# Nanobody substitutions against a Thermococcus DUF1292 protein

The target was a DUF1292 domain-containing protein from Thermococcus, or possibly one domain of it. The site combined a largely hydrophobic stretch of strands, an acidic helical face and nearby loops.

Target sequence: MFVEYIMIDGEPAKVIEIEDKYALAESARNFYILLEGSDGKHYVAVKLSKREYTLPDALKEFYDFVRV

Starting nanobody sequence: QVQLQESGGGLVQAGGSLRLSCTTSGLTGSNVLLSWFRQAPGEEREFVGAIVTLSDVADYADSVKGRFTISRDNAKNTFYLQMNSLKTEDTAVYYCAAREFGLGPRARRHYYWGQGTQVTVSS

Predicted complex (target, then binder):
């Protein structure tokens, strides 16, 4: 089973959660909240340092973001 | 302390255009979601659109896509709602809002609102 990866600033980030046009992705150093643009590409909306955020913390931030 | 102030509301004929401004102060981070909402009398507050400050990418409600555009002027701490091809259904009080993200896992996150500005579209 393969995991979807997205390149962000030249670094691979694994997509770990998707809600509608939003996604949470994880790289070696960061979590990213991504927004799908009208062009079908993902853009970084929020960047969370893994020095401060664990995965559970990032998931909470992600769901707070998508709730508008 | 975070403050938001709308301006630019008024009376406009259907088919016309209007630009709203929201001046922000007190926002400290780079991970900000800046939004426009509207509320007509007797209706629930409705999402209009938002822009993320990290990448300047905007998203819109289906009812306004192609007619409304959100932009920012970083030098003025201001973001805008350009409204084109206005319809009488666009009549509402328009609110700007801000949410900060990435302040740390223990930080409290607040929703900040402006006071609202009236937009009236006459036929």
């Amino acid at each position: 089973m393969f995991v979807e990866y997205i390149m962000i600033d030249g670094e691979p980030a694994k997509v770990i959660e998707i809600e509608d046009k939003y996604a949470l992705a994880e790289s070696a150093r960061n979590f990213y909240i991504l927004l799908e643009g009208s062009d079908g590409k993902h853009y970084v909306a929020v960047k969370l340092s893994k020095r401060e955020y664990t995965l559970p913390d990032a998931l909470k931030e992600f769901y707070d973001f998508v709730r508008v | 302390q975070v403050q938001l102030q709308e301006s630019g509301g008024g009376l406009v004929q259907a088919g016309g255009s209007l630009r709203l401004s929201c001046t922000t102060s007190g926002l400290t981070g780079s991970n900000v979601l800046l939004s426009w909402f509207r509320q007509a009398p007797g209706e629930e507050r409705e999402f209009v659109g938002a822009i993320v400050t990290l990448s300047d990418v905007a998203d819109y409600a289906d009812s306004v896509k192609g007619r409304f555009t959100i932009s920012r002027d970083n030098a003025k701490n201001t973001f805008y709602l350009q409204m084109n091809s206005l319809k009488t259904e666009d009549t509402a009080v328009y609110y700007c809002a801000a949410r900060e993200f990435g302040l740390g896992p223990r930080a409290r996150r607040h929703y900040y609102w402006g006071q609202g500005t009236q937009v009236t579209v006459s036929s």

Numbering runs sequentially along each chain and follows no antibody scheme. All structures and binding effects here were computed, and only experiments could confirm them.

In the starting model, the binder's CDR2 lay across target L35 and Y43 to V46, with binder D59 forming a salt bridge to target K21. CDR1 touched target V46, K47 and F65, while CDR3 reached target E52, Y53 and the helical face from D57 to F65. Each variant was compared with the reference, the best design up to that point. Substitutions always name binder residues.

## R99G, L103F and R109L

The predicted verdict on the R99G, L103F and R109L variant was severely impaired binding. In the reference, R99 hydrogen-bonded to the backbone of target D64, L103 made a backbone hydrogen bond to target Y53, and R109 formed salt bridges with target E61 and D64. The variant could not be placed reliably. Removing positive charge beside an acidic helix may have hurt, but the substitutions were not separated.

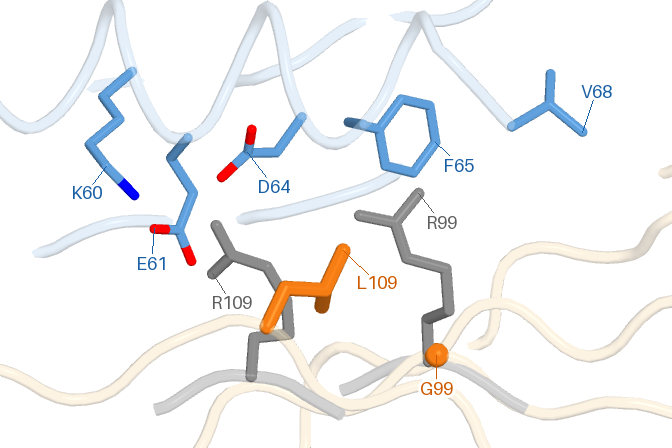
R109L and R99G are overlaid on the earlier pose near target K60, E61 and D64, with old side chains gray, new ones orange and target residues blue. The close-ups each come from a single predicted structure, whose polar contacts are dashed; the text goes by what most predictions agree on, which may be fewer bonds.

## G29S, E100Q and Y111I

With G29S, E100Q and Y111I, the nanobody was predicted to be a stronger binder, and it became the reference. Positions 29 and 100 had no lasting target contact before or after, and I111 lost the tyrosine's faint touch on target V68. Binder R109 newly rested against target E61. Removing a negative charge near an acidic surface might have helped, but the contacts offered little explanation.

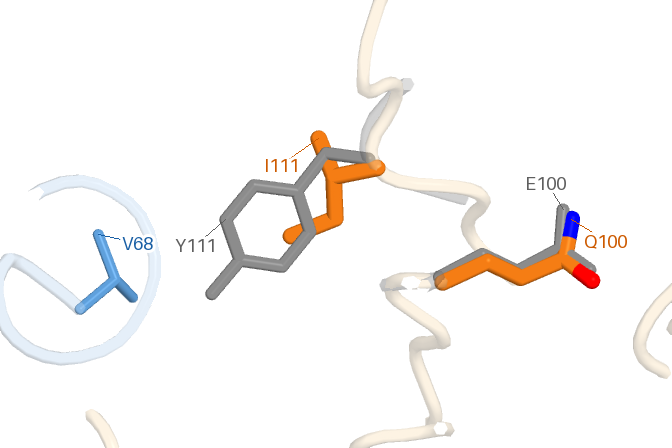
Y111I and E100Q are shown with target V68.

## G102K

If G102K was made, the binder was expected to bind far worse. G102 had hydrogen-bonded through its backbone to target E61, and with lysine no dependable binding arrangement emerged. Although its charge would seem to suit E61, the long side chain may have crowded the site or disturbed a loop shape that glycine adopts easily.

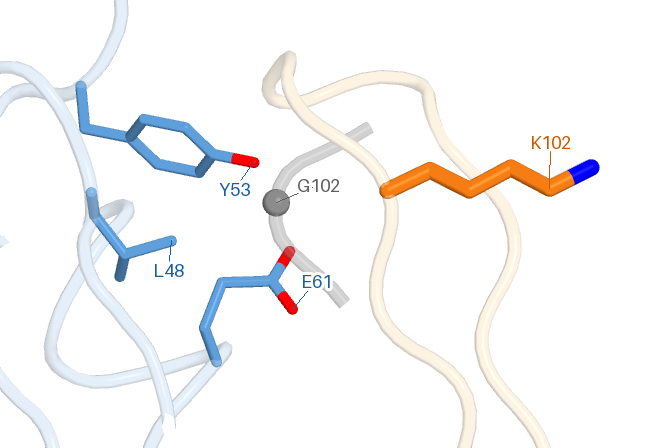
G102K is shown with target L48, Y53 and E61.

## S55A, R99K and Q100E

For S55A, R99K and Q100E, the computed call was worse. A55 leaned on target Y43 but lacked the hydroxyl through which serine had bonded to the backbone of target V44. K99 kept the hydrogen bond to the target D64 backbone while losing contact with target V68, and position 100 stayed clear of the target. The missing hydroxyl was a plausible cause, though not an isolated one.

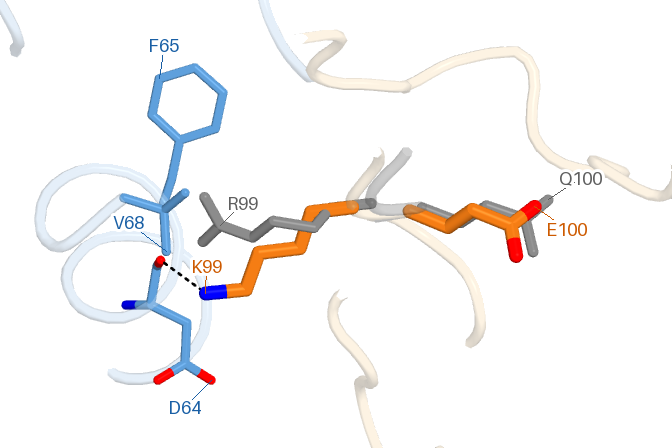
R99K and Q100E are shown with target D64, F65 and V68.

## G104N

The G104N variant received a predicted verdict of impaired binding. Asparagine kept glycine's backbone hydrogen bond to target Y53 and added no contact, so the contacts did not explain the decline. The loop may have favored glycine's small size or backbone freedom here.

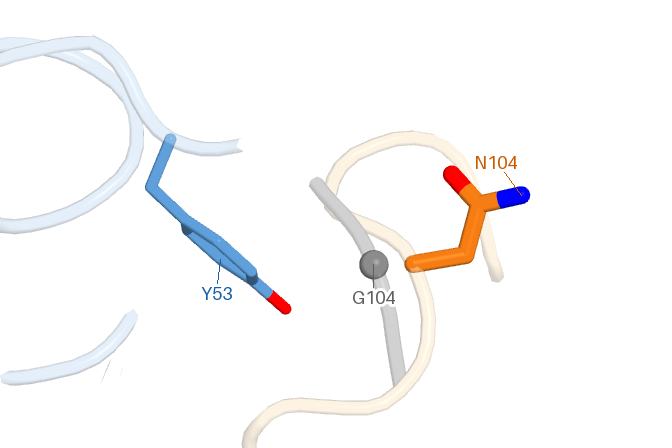
G104N is shown with target Y53.

## N31L, G102Q and G104N

Carrying N31L, G102Q and G104N, the nanobody was modelled as a much weaker binder. N31 had lain against target V46 and hydrogen-bonded to the target K47 backbone, a bond that a leucine side chain cannot make. The glycines had bonded to target E61 and Y53. The variant's position on the target was uncertain, and since G104N alone had cost less, the other substitutions probably added to the damage.

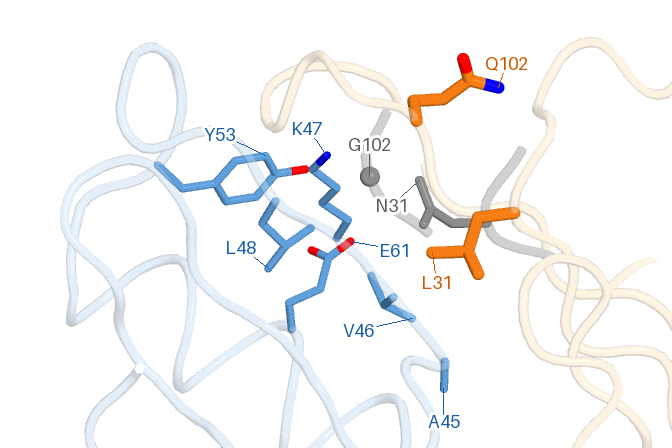
N31L and G102Q are overlaid on the earlier pose near target V46, K47, L48 and E61.

## F101R and L103F

Once F101R and L103F were introduced, binding was expected to be far worse. F101 had nestled among target V46, E61, D64 and F65, and L103 had bonded through its backbone to target Y53. No trustworthy complex was obtained. Arginine probably suited the greasy V46 and F65 surface poorly despite the neighboring acids, but L103F could also have contributed.

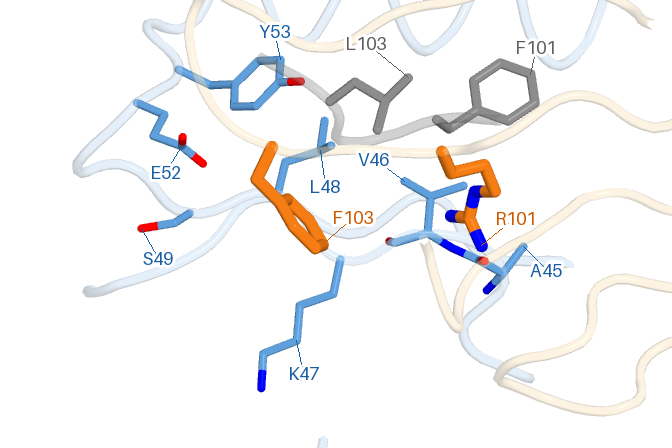
F101R and L103F are overlaid on the earlier pose near target V46, L48, E52 and Y53.

## N31P and G102S

N31P with G102S drew a computed call of far worse, and the model settled on no reliable placement. Proline lacks the side-chain amide that had let N31 reach the target K47 backbone, and it constrains its own loop. Serine added a side chain where G102 had bonded to target E61. Either change could have been responsible.

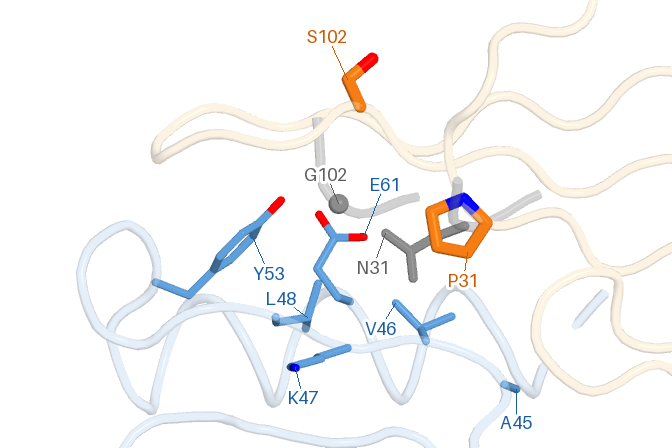
N31P and G102S are shown with target V46, K47, L48 and E61.

## G102L and P105R

For the G102L and P105R variant, the predicted verdict was greatly impaired binding. In the reference, G102 bonded to target E61 and the P105 ring sat against target E52, Y53 and D57. The variant's binding mode was unresolved. Bulkier side chains may have disrupted this close-fitting part of CDR3, even with arginine near acidic residues.

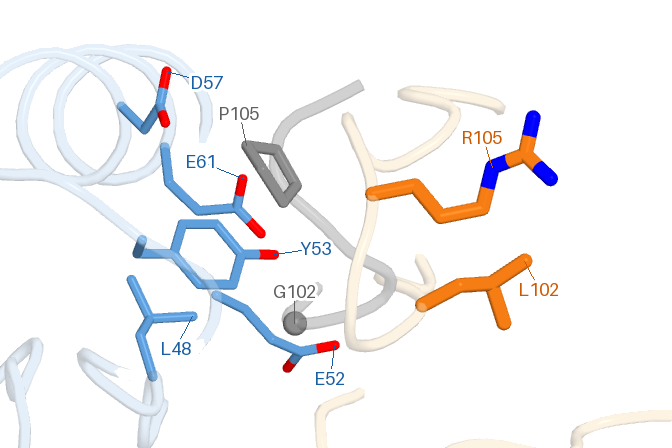
P105R and G102L are overlaid on the earlier pose near target E52, Y53, D57 and E61.

## R99K, Q100E and I111Y

With R99K, Q100E and I111Y, the nanobody was predicted to bind about as effectively as the reference, which was retained. K99 held the bond to the target D64 backbone but left target V68, which Y111 now contacted. E100 made no steady contact, and binder P105 lost touch with target E52. R99K and Q100E had fared worse alongside S55A, which cast suspicion on the alanine, although Y111 might have compensated here.

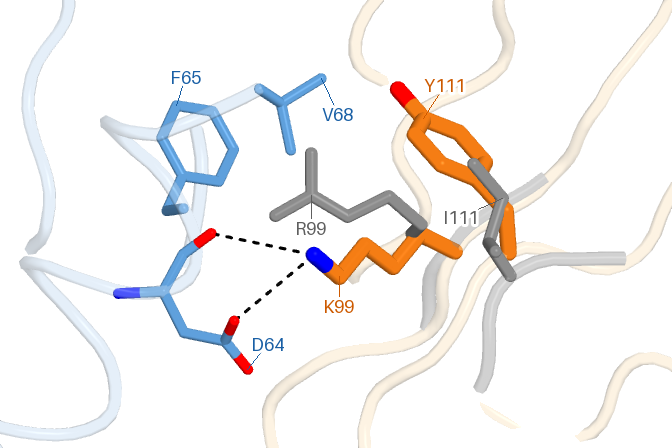
R99K and I111Y are shown with target D64, F65 and V68.

## N31Q

If N31Q was made, the binder was expected to bind better, and this variant became the reference. Like asparagine, glutamine lay against target V46 and hydrogen-bonded to the target K47 backbone. Its extra methylene may have let the amide reach that partner more comfortably. Elsewhere, binder R99 gained a bond to the target R67 backbone, and binder K65 came near the similarly charged target K21.

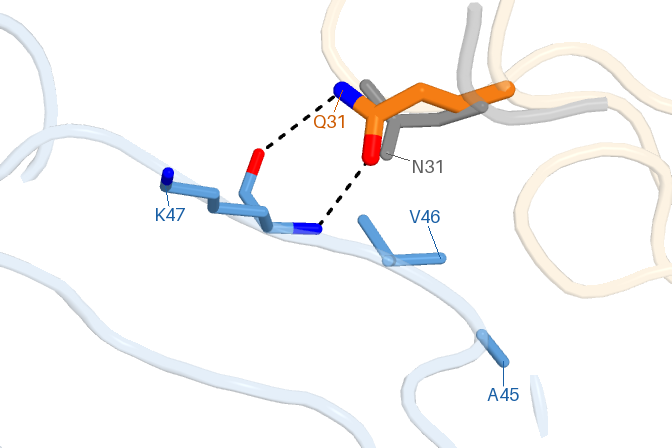
N31Q is shown with target A45, V46 and K47.

## S55D, R99Q and L103E

The computed call on S55D, R99Q and L103E was worse. D55 preserved the bond to the target V44 backbone and added contact with target Y43 and V44, while E103 kept its backbone bond to target Y53. Q99, however, only grazed target D64 and V68, whereas arginine had bonded to the backbone of target D64, F65 and R67. Binder R109 also lost its snug contact with target D64, though binder L33 reached target V68. The lost bonds and a more negative binder facing an acidic target were both plausible causes.

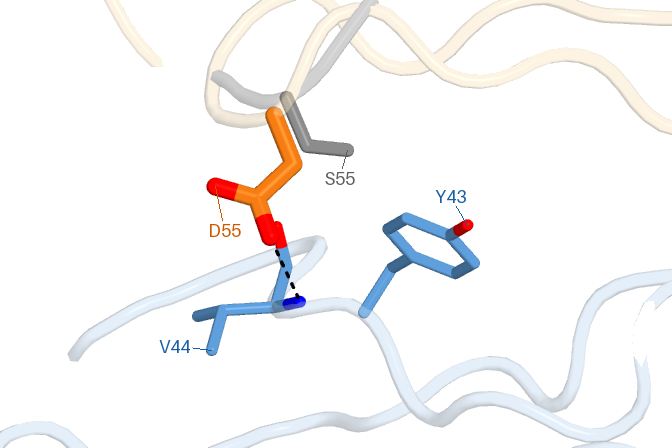
S55D is shown with target Y43 and V44.

## R99K and R108P

The R99K and R108P variant earned a predicted verdict of improved binding and became the reference. K99 retained the bond to the target D64 backbone but gave up those to target F65 and R67. Neither residue at position 108 made steady target contact, so the contacts did not account for the gain. Proline may have stiffened CDR3 in a useful shape, but it was not tried alone.

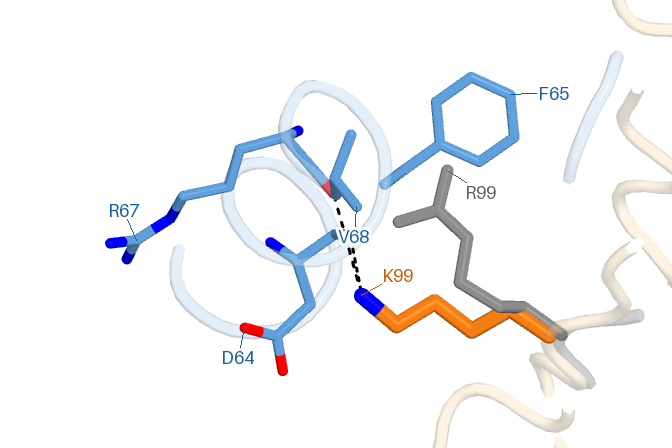
R99K is shown with target D64, F65, R67 and V68.

## S55E

Carrying S55E, the nanobody was modelled as an equally effective binder, and the reference stood. Glutamate maintained the hydrogen bond to the target V44 backbone and also rested against target Y43 and V44. The position seemed to tolerate a larger polar side chain that kept this bond, without profiting from the extra contact.

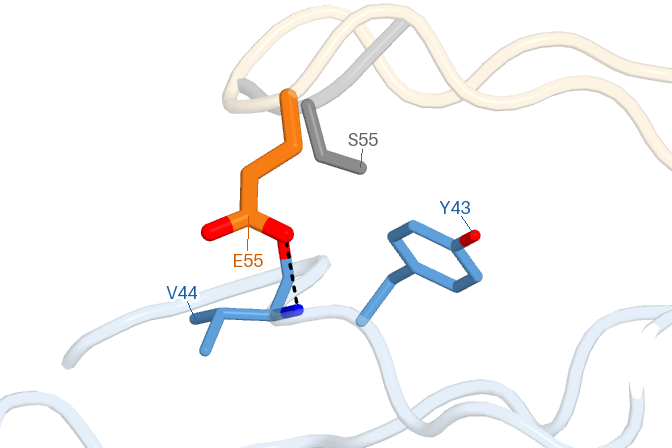
S55E is shown with target Y43 and V44.

## L33R, F101L and G104I

With L33R, F101L and G104I in place, binding was expected to be far worse. R33 stayed against target F65 and added hydrogen bonds to target Y22 and the target V66 backbone. L101 touched target V46 and L48 but no longer target E61, D64 or F65, and I104 lost the bond to target Y53. Binder S55, D59 and G102 also lost their polar links to target V44, K21 and E61, respectively. The new contacts apparently could not offset such widespread losses.

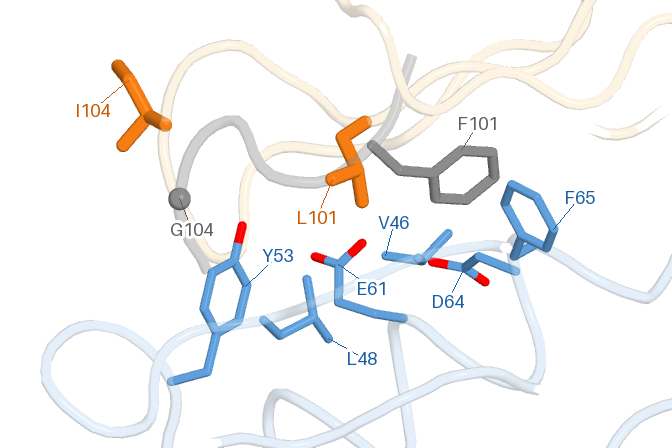
F101L and G104I are shown with target V46, L48, Y53, E61, D64 and F65.

## K99H, F101W and G102D

For K99H, F101W and G102D, the computed call was far worse. H99 traded the bond to the target D64 backbone for contact with target V68. W101 still met target V46, D64 and F65, but not E61. D102 lost the backbone bond to target E61 and lay against target L48, near the likewise negative target E52. Charge repulsion and a loosened hold on the helix were plausible explanations, with no single substitution isolated.

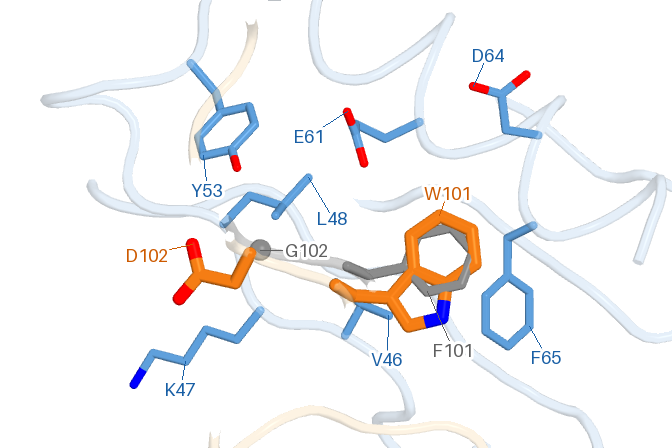
F101W and G102D are shown with target V46, L48, E61, D64 and F65.

## V57F, G102N and P105A

The predicted verdict on the V57F, G102N and P105A variant was equivalent binding, so the reference was kept. F57 added target G37 to valine's contacts with target L35 and Y43. N102 preserved the backbone bond to target E61 and touched target L48, while A105 stayed against target Y53 and D57 but lost E52. Glycine was therefore not indispensable at 102 in this combination. Asparagine can adopt some backbone angles favored by glycine, which may explain the tolerance, though the accompanying substitutions might have compensated.

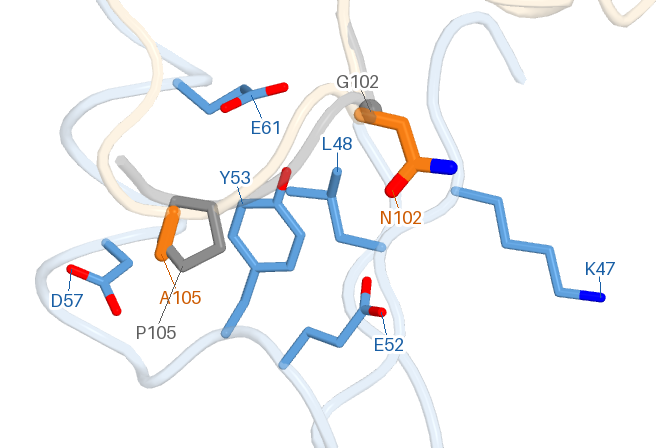
G102N and P105A are shown with target L48, E52, Y53, D57 and E61.

## I111L

With I111L, the nanobody was predicted to be a comparably effective binder, and the substitution was not carried forward. In this reference I111 rested against target V68, which leucine merely brushed. Binder L33 gained contact with that valine, while binder D59 lost a hydrogen bond to target Y22. The exact hydrophobic shape at 111 appeared to matter little.

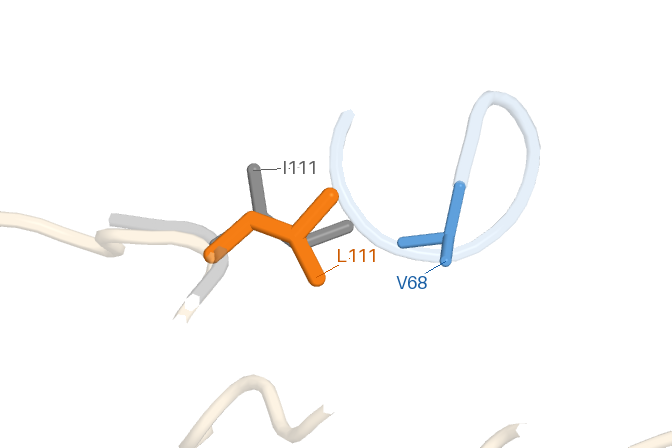
I111L is shown with target V68.

## The final design and what the target favors

The best design carried G29S, N31Q, R99K, E100Q, R108P and Y111I. It was predicted to bind far better than the starting nanobody, and its interface was modelled with confidence.

Final sequence: QVQLQESGGGLVQAGGSLRLSCTTSGLTSSQVLLSWFRQAPGEEREFVGAIVTLSDVADYADSVKGRFTISRDNAKNTFYLQMNSLKTEDTAVYYCAAKQFGLGPRAPRHIYWGQGTQVTVSS

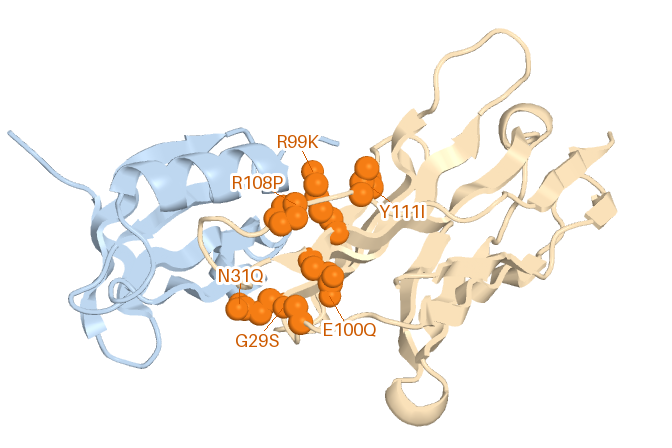
The whole final complex is shown with the target pale blue, the binder pale orange and the side chains that differ from the start as orange spheres.

The predictions favored hydrophobic cover for the target's strands and F65, supplied by binder L33, V52, L54, V57 and F101. Phenylalanine at 101 spanned strand and helix, and every replacement there belonged to a much poorer variant, though none was tested alone.

Exposed target backbone appeared to want polar partners: an amide at binder 31 for target K47, preferably glutamine; serine or glutamate at binder 55 for target V44; and lysine or arginine at binder 99 for target D64. Complementary charges paired binder R109 with target E61 and D64, and binder D59 with target K21.

In CDR3, the predictions favored glycine at 102 and 104, whose backbones bonded to target E61 and Y53, and a compact residue at 105. Asparagine at 102 was tolerated in one combination. The clearest substitutions to avoid were G102K and G104N, each unfavorable alone, while the combined variants also argued against other bulky or acidic residues in this turn and against removing the hydrogen-bonding side chains at 31, 55 and 99.